Substitutions in a nanobody against formamidopyrimidine-DNA glycosylase

The target is bacterial formamidopyrimidine-DNA glycosylase: MPELPEVEIFKRYLDATSLHQRIDDVDVRNTYILKETSARELARRLKGRRFESSRRYGKHLFVRADGELWLRLHFGMTGSLQYFKNDEQAPRYARVLFVFANNHRLAFDDQRQFGQIGLLKDVDEFLKERELGPDALDLGLGEFRKILEKHRGAVKSILMNQRIISGIGNIYADEILFRARMHPSTEIARLNDKALTKLFRATHYVLERAITARADTNQIPRSWLLPHRGKGGKCPRCGRGLKSATIGGRTAWFCPHCQKRTSRS

The starting nanobody, numbered sequentially along its chain, is: QVQLQESGGGLVQAGGSLRLSCAASGSLSTNSYMTWYRQAPGKQREWVATMSYGGDTEYASSVEGRFTLSRDNAKNTVYLQMNSLKPEDTAVYYCNLKQLFSSYWGQGTQVTVSS

The two are predicted to dock like this:
């Protein structure tokens, strides 16, 4: 599932390939992922326009066509972008294609169709309506502390809650907690200011480094938890076997030696 | 470049079991998906099961409860354990790796379930 780092990479890919190109057509091959719009409306509103800029907020990518028209993309589980020449084969699961005047197309490819494509006039109104928390990379330490001090529950569940902090999902929550040396079930209300500072620094480090690693090599450092996730995986720090648990309906992976469970308050 | 090698296909009687393997060479990304598809003669290729790099699994309703995905991280290999096989499961089974900007296919392995 694309999380903040992957959506940032898609933003940069779109910015590098698909800005300032006249849209000649919108080829909608399946309408299931269209939200609050139709194939006809999408094509009518975008034809003759150009994508001018883009904005990521959490796991959402917004693309400005003209001053008051925005395309919204959410990548779901299997969503991706592919830019290609008109004479090349479209991706197998292309659901919507933007046909540009320069003989190229941008496909939204989505095998499982959990993605979303919509049109809107005001990004900030959308963010308020959906009650999205602040973007995980745009938070300062003071704001991070303030937001987290208001909540109760497992630290992993709080990090993944898009209404509290936007952009962190299952994969990077585990990585953040591995770096912070925190058990995923740790009660967030029990974190003091020092622990909250450690969690904040781990959050920014992991998300920023993930963006850089994915942009350069499409690889994650071998010192991270992520390359070792799964049955039989070993902690890259101490060499002990990784453990799994279900937290908030999702599988968490962690090192039981490095990420000890707090036994009392 | 990624290469996929499938193995474990064959002939089996209805009610039997097979285990398919899909081994990937090369580096996997954090948002990689290893997916099994199948194609019966004269039909379109259909989705069977997916495992994300993070270990999350999902199954088509026609196989849920009978098929199980697992993986070996050291070998970059995903396994499809197929139990309680039916003649309707007869197909060429294809492995797919979906990365952030690329997709790779195996050559397929034949599964034949006799009644």
């Amino acid at each position: 599932m694309p999380e903040l780092p992957e959506v940032e990479i898609f933003k940069r890919y779109l910015d590098a390939t698909s800005l300032h190109q006249r849209i000649d057509d919108v080829d909608v091959r399946n309408t299931y992922i269209l939200k609050e719009t139709s194939a006809r409306e999408l094509a009518r509103r975008l034809k003759g326009r150009r994508f001018e800029s883009s904005r990521r907020y959490g796991k959402h990518l917004f693309v400005r066509a003209d001053g008051e028209l925005w395309l919204r993309l959410h990548f779901g589980m299997t969503g991706s972008l592919q830019y290609f020449k008109n004479d090349e084969q479209a991706p197998r699961y292309a659901r919507v294609l933007f046909v540009f005047a320069n003989n190229h197309r941008l496909a939204f490819d989505d095998q499982r169709q959990f993605g979303q494509i919509g049109l809107l006039k005001d990004v900030d109104e959308f963010l308020k309506e959906r009650e999205l928390g602040p973007d995980a990379l745009d938070l300062g330490l003071g704001e991070f502390r303030k937001i987290l001090e208001k909540h109760r529950g497992a630290v992993k569940s709080i990090l993944m809650n898009q209404r509290i902090i936007s952009g962190i999902g299952n994969i990077y929550a585990d990585e953040i907690l591995f770096r912070a040396r925190m058990h995923p079930s740790t009660e967030i209300a029990r974190l003091n200011d020092k622990a909250l500072t450690k969690l904040f620094r781990a959050t920014h480090y992991v998300l920023e480094r993930a963006i850089t690693a994915r942009a350069d090599t499409n690889q994650i450092p071998r010192s991270w938890l992520l390359p070792h996730r799964g049955k039989g995986g070993k902690c890259p720090r101490c060499g002990r076997g990784l453990k799994s648990a279900t937290i908030g309906g999702r599988t968490a992976w962690f090192c039981p030696h490095c990420q000890k469970r707090t036994s009392r308050s | 470049q990624v290469q996929l090698q499938e193995s474990g296909g064959g002939l089996v009687q209805a009610g039997g079991s097979l285990r398919l393997s899909c081994a990937a060479s090369g580096s996997l990304s954090t948002n990689s998906y290893m997916t099994w598809y199948r194609q019966a003669p004269g039909k379109q290729r259909e989705w069977v099961a997916t495992m994300s790099y993070g270990g999350d699994t999902e199954y088509a309703s026609s196989v849920e409860g009978r098929f199980t995905l697992s993986r070996d991280n050291a070998k970059n290999t995903v396994y499809l354990q197929m139990n309680s096989l039916k003649p309707e499961d007869t197909a060429v089974y294809y492995c797919n790796l979906k990365q952030l900007f690329s997709s790779y296919w195996g050559q397929g392995t034949q599964v034949t379930v006799s009644s």

All structures and binding effects described here are computed predictions, not experimental measurements.

The first design, S27Q + N31D + T35N, is predicted to impair binding severely, and the starting nanobody remains the incumbent. All three positions lie in CDR1. Originally S27 hydrogen-bonds to the target's Q219, N31 grazes its E6 and R214, and T35 grazes its Q111. The variant has no reliable pose from which to read new contacts. Placing an aspartate near the acidic E6 may cause repulsion, but the substitutions cannot be judged separately.

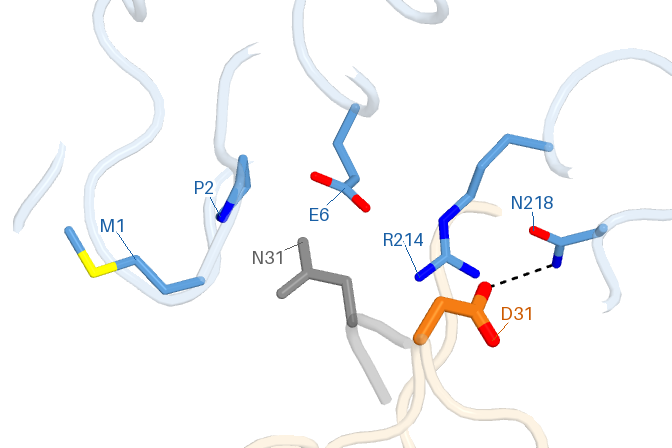
N31D beside target M1, P2, E6, R214 and N218, with the old side chain in gray, the new one in orange and the target's residues in blue. The close-ups each come from a single predicted structure, whose polar contacts are dashed; the discussion ignores those that don't recur across predictions.

With Y33F + Q99S + F101V, predicted affinity falls. In the incumbent, Y33 of CDR1 lies against the target's M1 and M77 and hydrogen-bonds to their backbone. In CDR3, Q99 only brushes target N218, while F101 rests on the helical target residues I9, F10 and Y13. The variant's placement is uncertain. Valine may be too small to cover that hydrophobic patch, although the other substitutions could contribute.

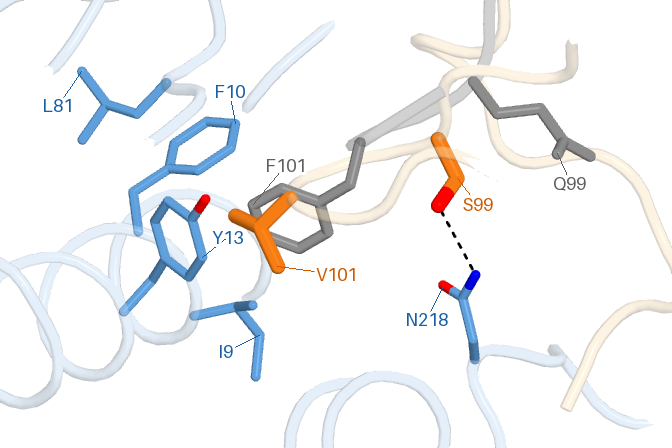
F101V and Q99S, with target I9, F10, Y13, L81 and N218.

G54E + L100D is predicted to impair binding greatly. The backbone of G54 in CDR2 normally hydrogen-bonds to target R229, and L100 in CDR3 nestles against target E6, I9, F10 and R214. Again no dependable pose emerges. Aspartate would bring a negative charge next to nonpolar side chains and a glutamate, and replacing glycine may also strain CDR2.

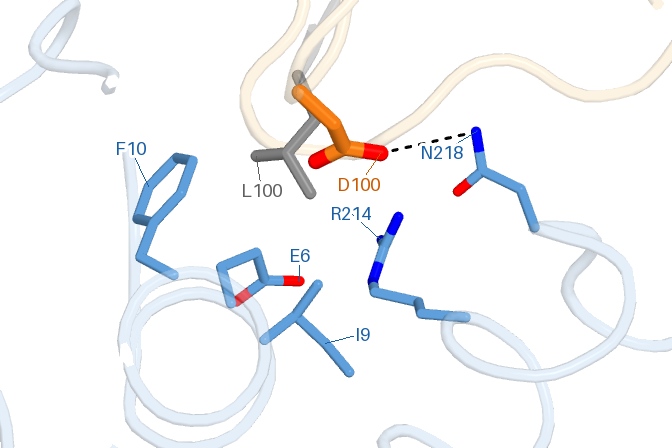
L100D among target E6, I9, F10, R214 and N218.

A steep fall in predicted affinity follows T57K + L100F + S102D, so the starting nanobody stays in place. Neither T57 in CDR2 nor S102 in CDR3 has a lasting target contact, and the variant cannot be positioned with confidence. Phenylalanine keeps position 100 hydrophobic but may fit less well than leucine. The two new charges are also possible causes.

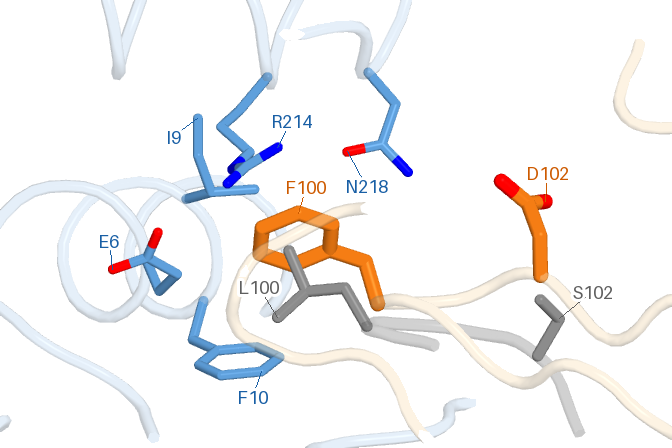
L100F and S102D, with target E6, I9, F10, R214 and N218.

S27N leaves predicted affinity essentially unchanged and is not kept. Asparagine gives up the serine's hydrogen bond to target Q219 and hardly reaches that residue, while the binder's N31 gains a hydrogen bond to target E6. The two changes may offset each other, or the bond to Q219 may be worth little.

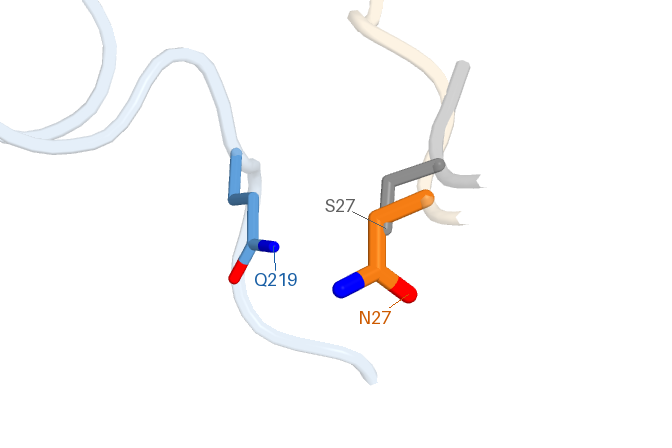
S27N next to target Q219.

Y53F is likewise neutral for predicted binding, and the incumbent stands. This CDR2 tyrosine leans on target P227. Phenylalanine meets both L226 and P227, and the binder's T50 now contacts target M77. The hydroxyl appears dispensable as long as a ring remains against these nonpolar residues.

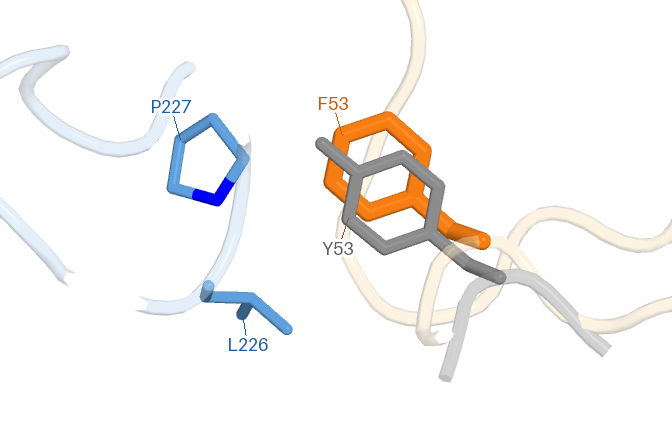
Y53F with target L226 and P227.

Y33L is predicted to improve binding, and this design becomes the incumbent. Leucine abandons the tyrosine's contacts with target M1 and M77, including the backbone hydrogen bonds, and settles against T78. The contacts alone do not explain the gain. A smaller nonpolar side chain may sit more comfortably beside this target loop.

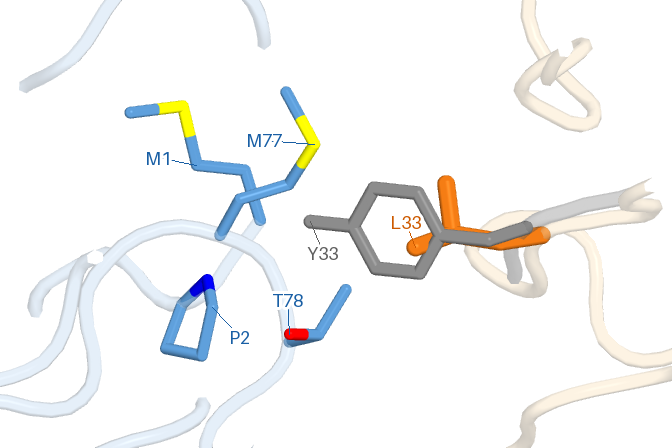
Y33L near target M1, P2, M77 and T78.

Predicted affinity rises again with T30I + N31S + T57E, and all three substitutions are carried forward. T30 in CDR1 already touches target I220 and L226. Isoleucine extends that contact to Y172 and A215, and its backbone hydrogen-bonds to A215 and T217. S31 lies against target E6, which the asparagine only skimmed, while E57 has no steady partner yet. Elsewhere, the binder's L28 backbone bonds to target T217, and framework W105 loses contact with target R92. Better filling of a hydrophobic pocket by I30 is a plausible explanation, though its effect is not isolated.

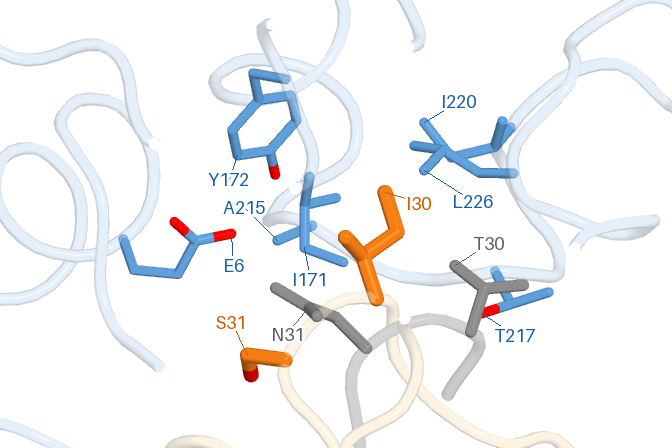
T30I and N31S, with target E6, I171, Y172, A215, T217, I220 and L226.

I30T + L33Y, which restores two original residues, is predicted to impair binding and is set aside. Threonine keeps much of the pocket contact and hydrogen-bonds to target Y172, but the backbone bond to T217 disappears. L33, which in the incumbent now rests on target M77, gives way to a tyrosine against T78. New contacts elsewhere, including a hydrogen bond from binder S27 to target D216, do not compensate. The result agrees with the earlier preference for leucine at 33, so it cannot establish the value of I30 alone.

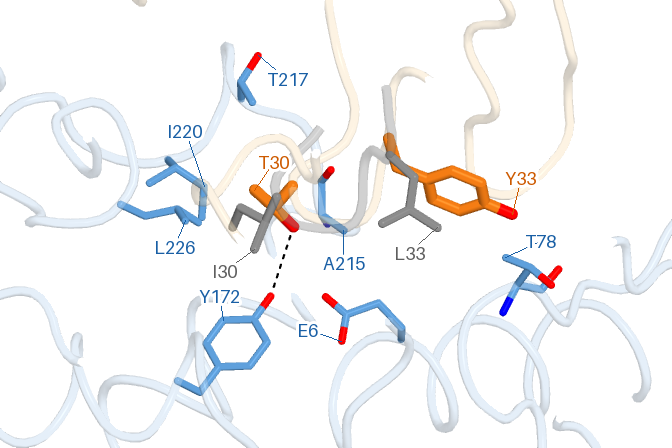
I30T and L33Y, with target E6, T78, Y172, A215, T217, I220 and L226.

S31N + S102G brings a large rise in predicted affinity and gives a new incumbent. The restored N31 touches target E6 as serine did, and position 102 merely trades a glancing contact with target Q82 for one with S80. More happens elsewhere: the binder's L100 backbone hydrogen-bonds to target S80, and S27 bonds to target D216. Meanwhile, binder W47, D56 and K98 lose their links to target R112, N170 and S80, respectively. Glycine may let CDR3 adopt a better-fitting backbone shape, but the gain belongs to the pair.

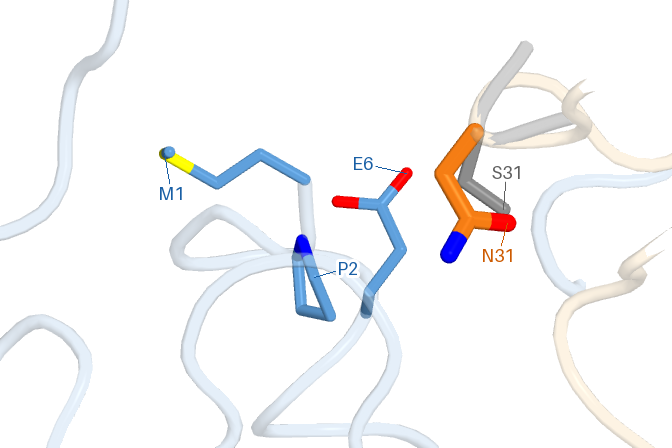
S31N beside target M1, P2 and E6.

Predicted affinity drops with D56L, which is discarded. In the incumbent, this CDR2 aspartate forms a salt bridge with target R229, whereas leucine finds no stable partner. This basic part of the target seems to reward a negative charge.

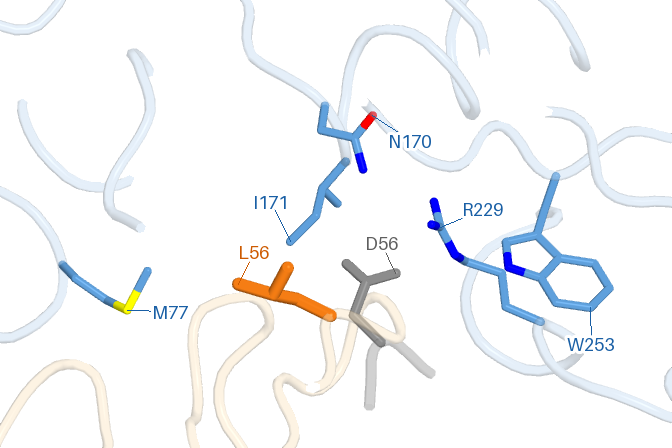
D56L with target M77, N170, I171, R229 and W253.

Y53V is predicted to impair binding sharply. Tyrosine spans target T217, L226 and P227, but valine reaches only L226. The binder's D56 and framework R71 also lose their bonds to target R229, and new hydrogen bonds from N31 to target M1 and E6 fail to make up the difference. Since phenylalanine was tolerated earlier, a broad ring probably matters here, perhaps by holding CDR2 in position.

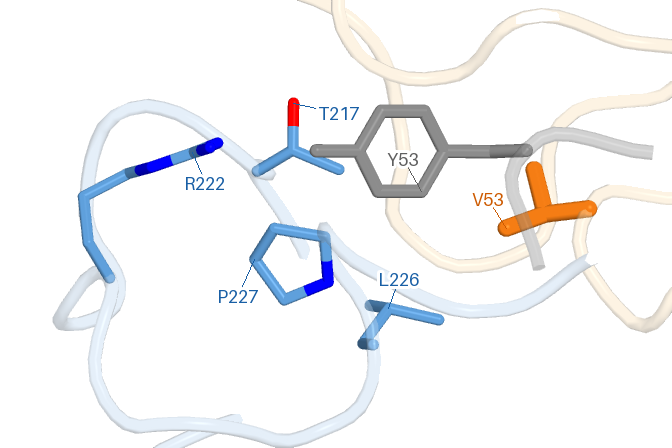
Y53V with target T217, R222, L226 and P227.

For S29H + G55I + D56E, predicted affinity falls a long way, and the incumbent is retained. S29 in CDR1 and G55 in CDR2 previously had only marginal contacts. H29 now hydrogen-bonds to target E6, I55 presses against target W253, and the salt bridge from position 56 moves from target R229 to R250. The whole pose shifts, and the binder's Y53 comes away from target T217 and L226. The larger side chains may be making local contacts at the expense of the overall fit.

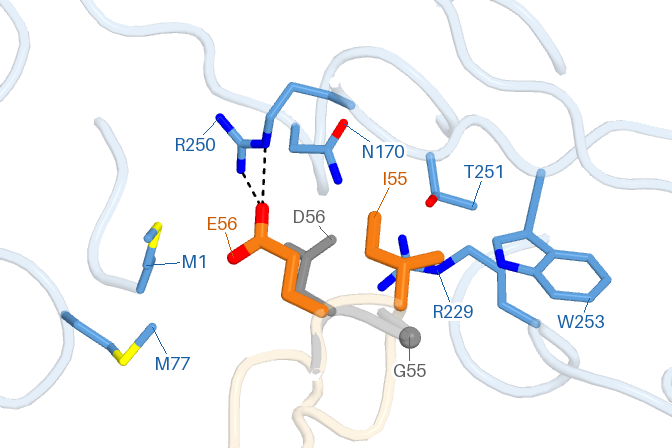
D56E and G55I, with the old binder laid onto the new pose, near target M1, M77, N170, R229, R250, T251 and W253.

N96K makes no appreciable difference to predicted affinity and is not adopted. At the base of CDR3, lysine forms a hydrogen bond with target Q111, which asparagine scarcely reached. The cost of desolvating and ordering a long, charged side chain may cancel the benefit.

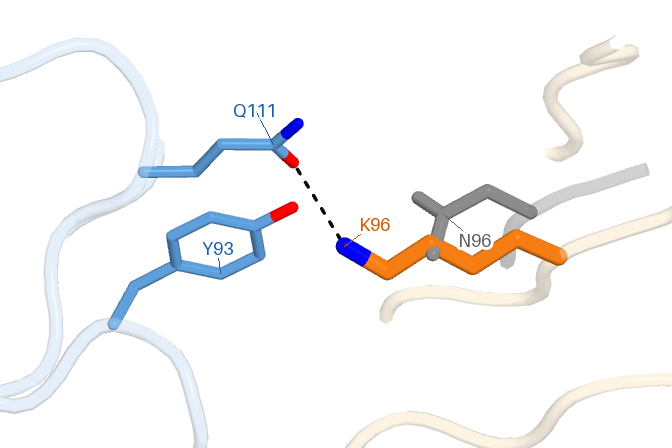
N96K near target Y93 and Q111.

The best design overall is the incumbent established by S31N + S102G. It differs from the start by T30I + Y33L + T57E + S102G, is predicted to bind far better, and has a confidently modelled interface: QVQLQESGGGLVQAGGSLRLSCAASGSLSINSLMTWYRQAPGKQREWVATMSYGGDEEYASSVEGRFTLSRDNAKNTVYLQMNSLKPEDTAVYYCNLKQLFGSYWGQGTQVTVSS

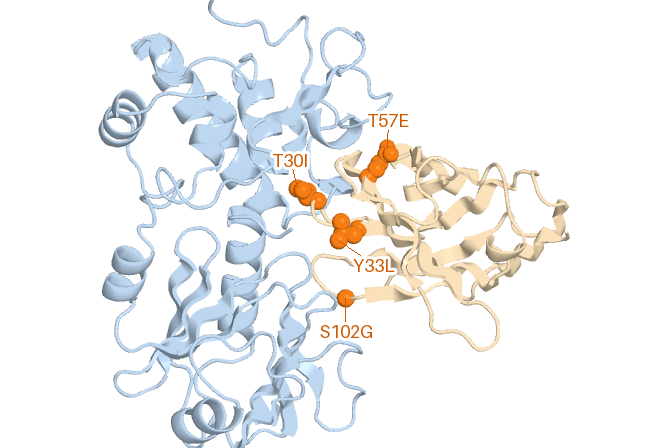
The final complex, with the target in pale blue, the binder in pale orange and the side chains that differ from the start as orange spheres.

The predictions favor a binder that covers two largely hydrophobic regions of this target. On one, L100 and F101 lie against target I9, F10 and Y13, followed by a flexible G102. On the other, I30 meets target Y172, A215, I220 and L226, and an aromatic ring at 53 covers target L226 and P227. Leucine is preferred to tyrosine at 33, beside target M77 and T78. Acidic CDR2 residues complement the target's basic side chains: in the final model, D56 pairs with R229, E57 with K231 and E58 with R112, although only D56 was tested alone.

The clearest things to avoid are shrinking the ring at 53 to valine and making position 56 nonpolar. With less certainty, because they were tried only in combinations, the predictions also disfavor acids at 31 or 100 near target E6, phenylalanine at 100, valine at 101, and larger residues at 29, 54 and 55.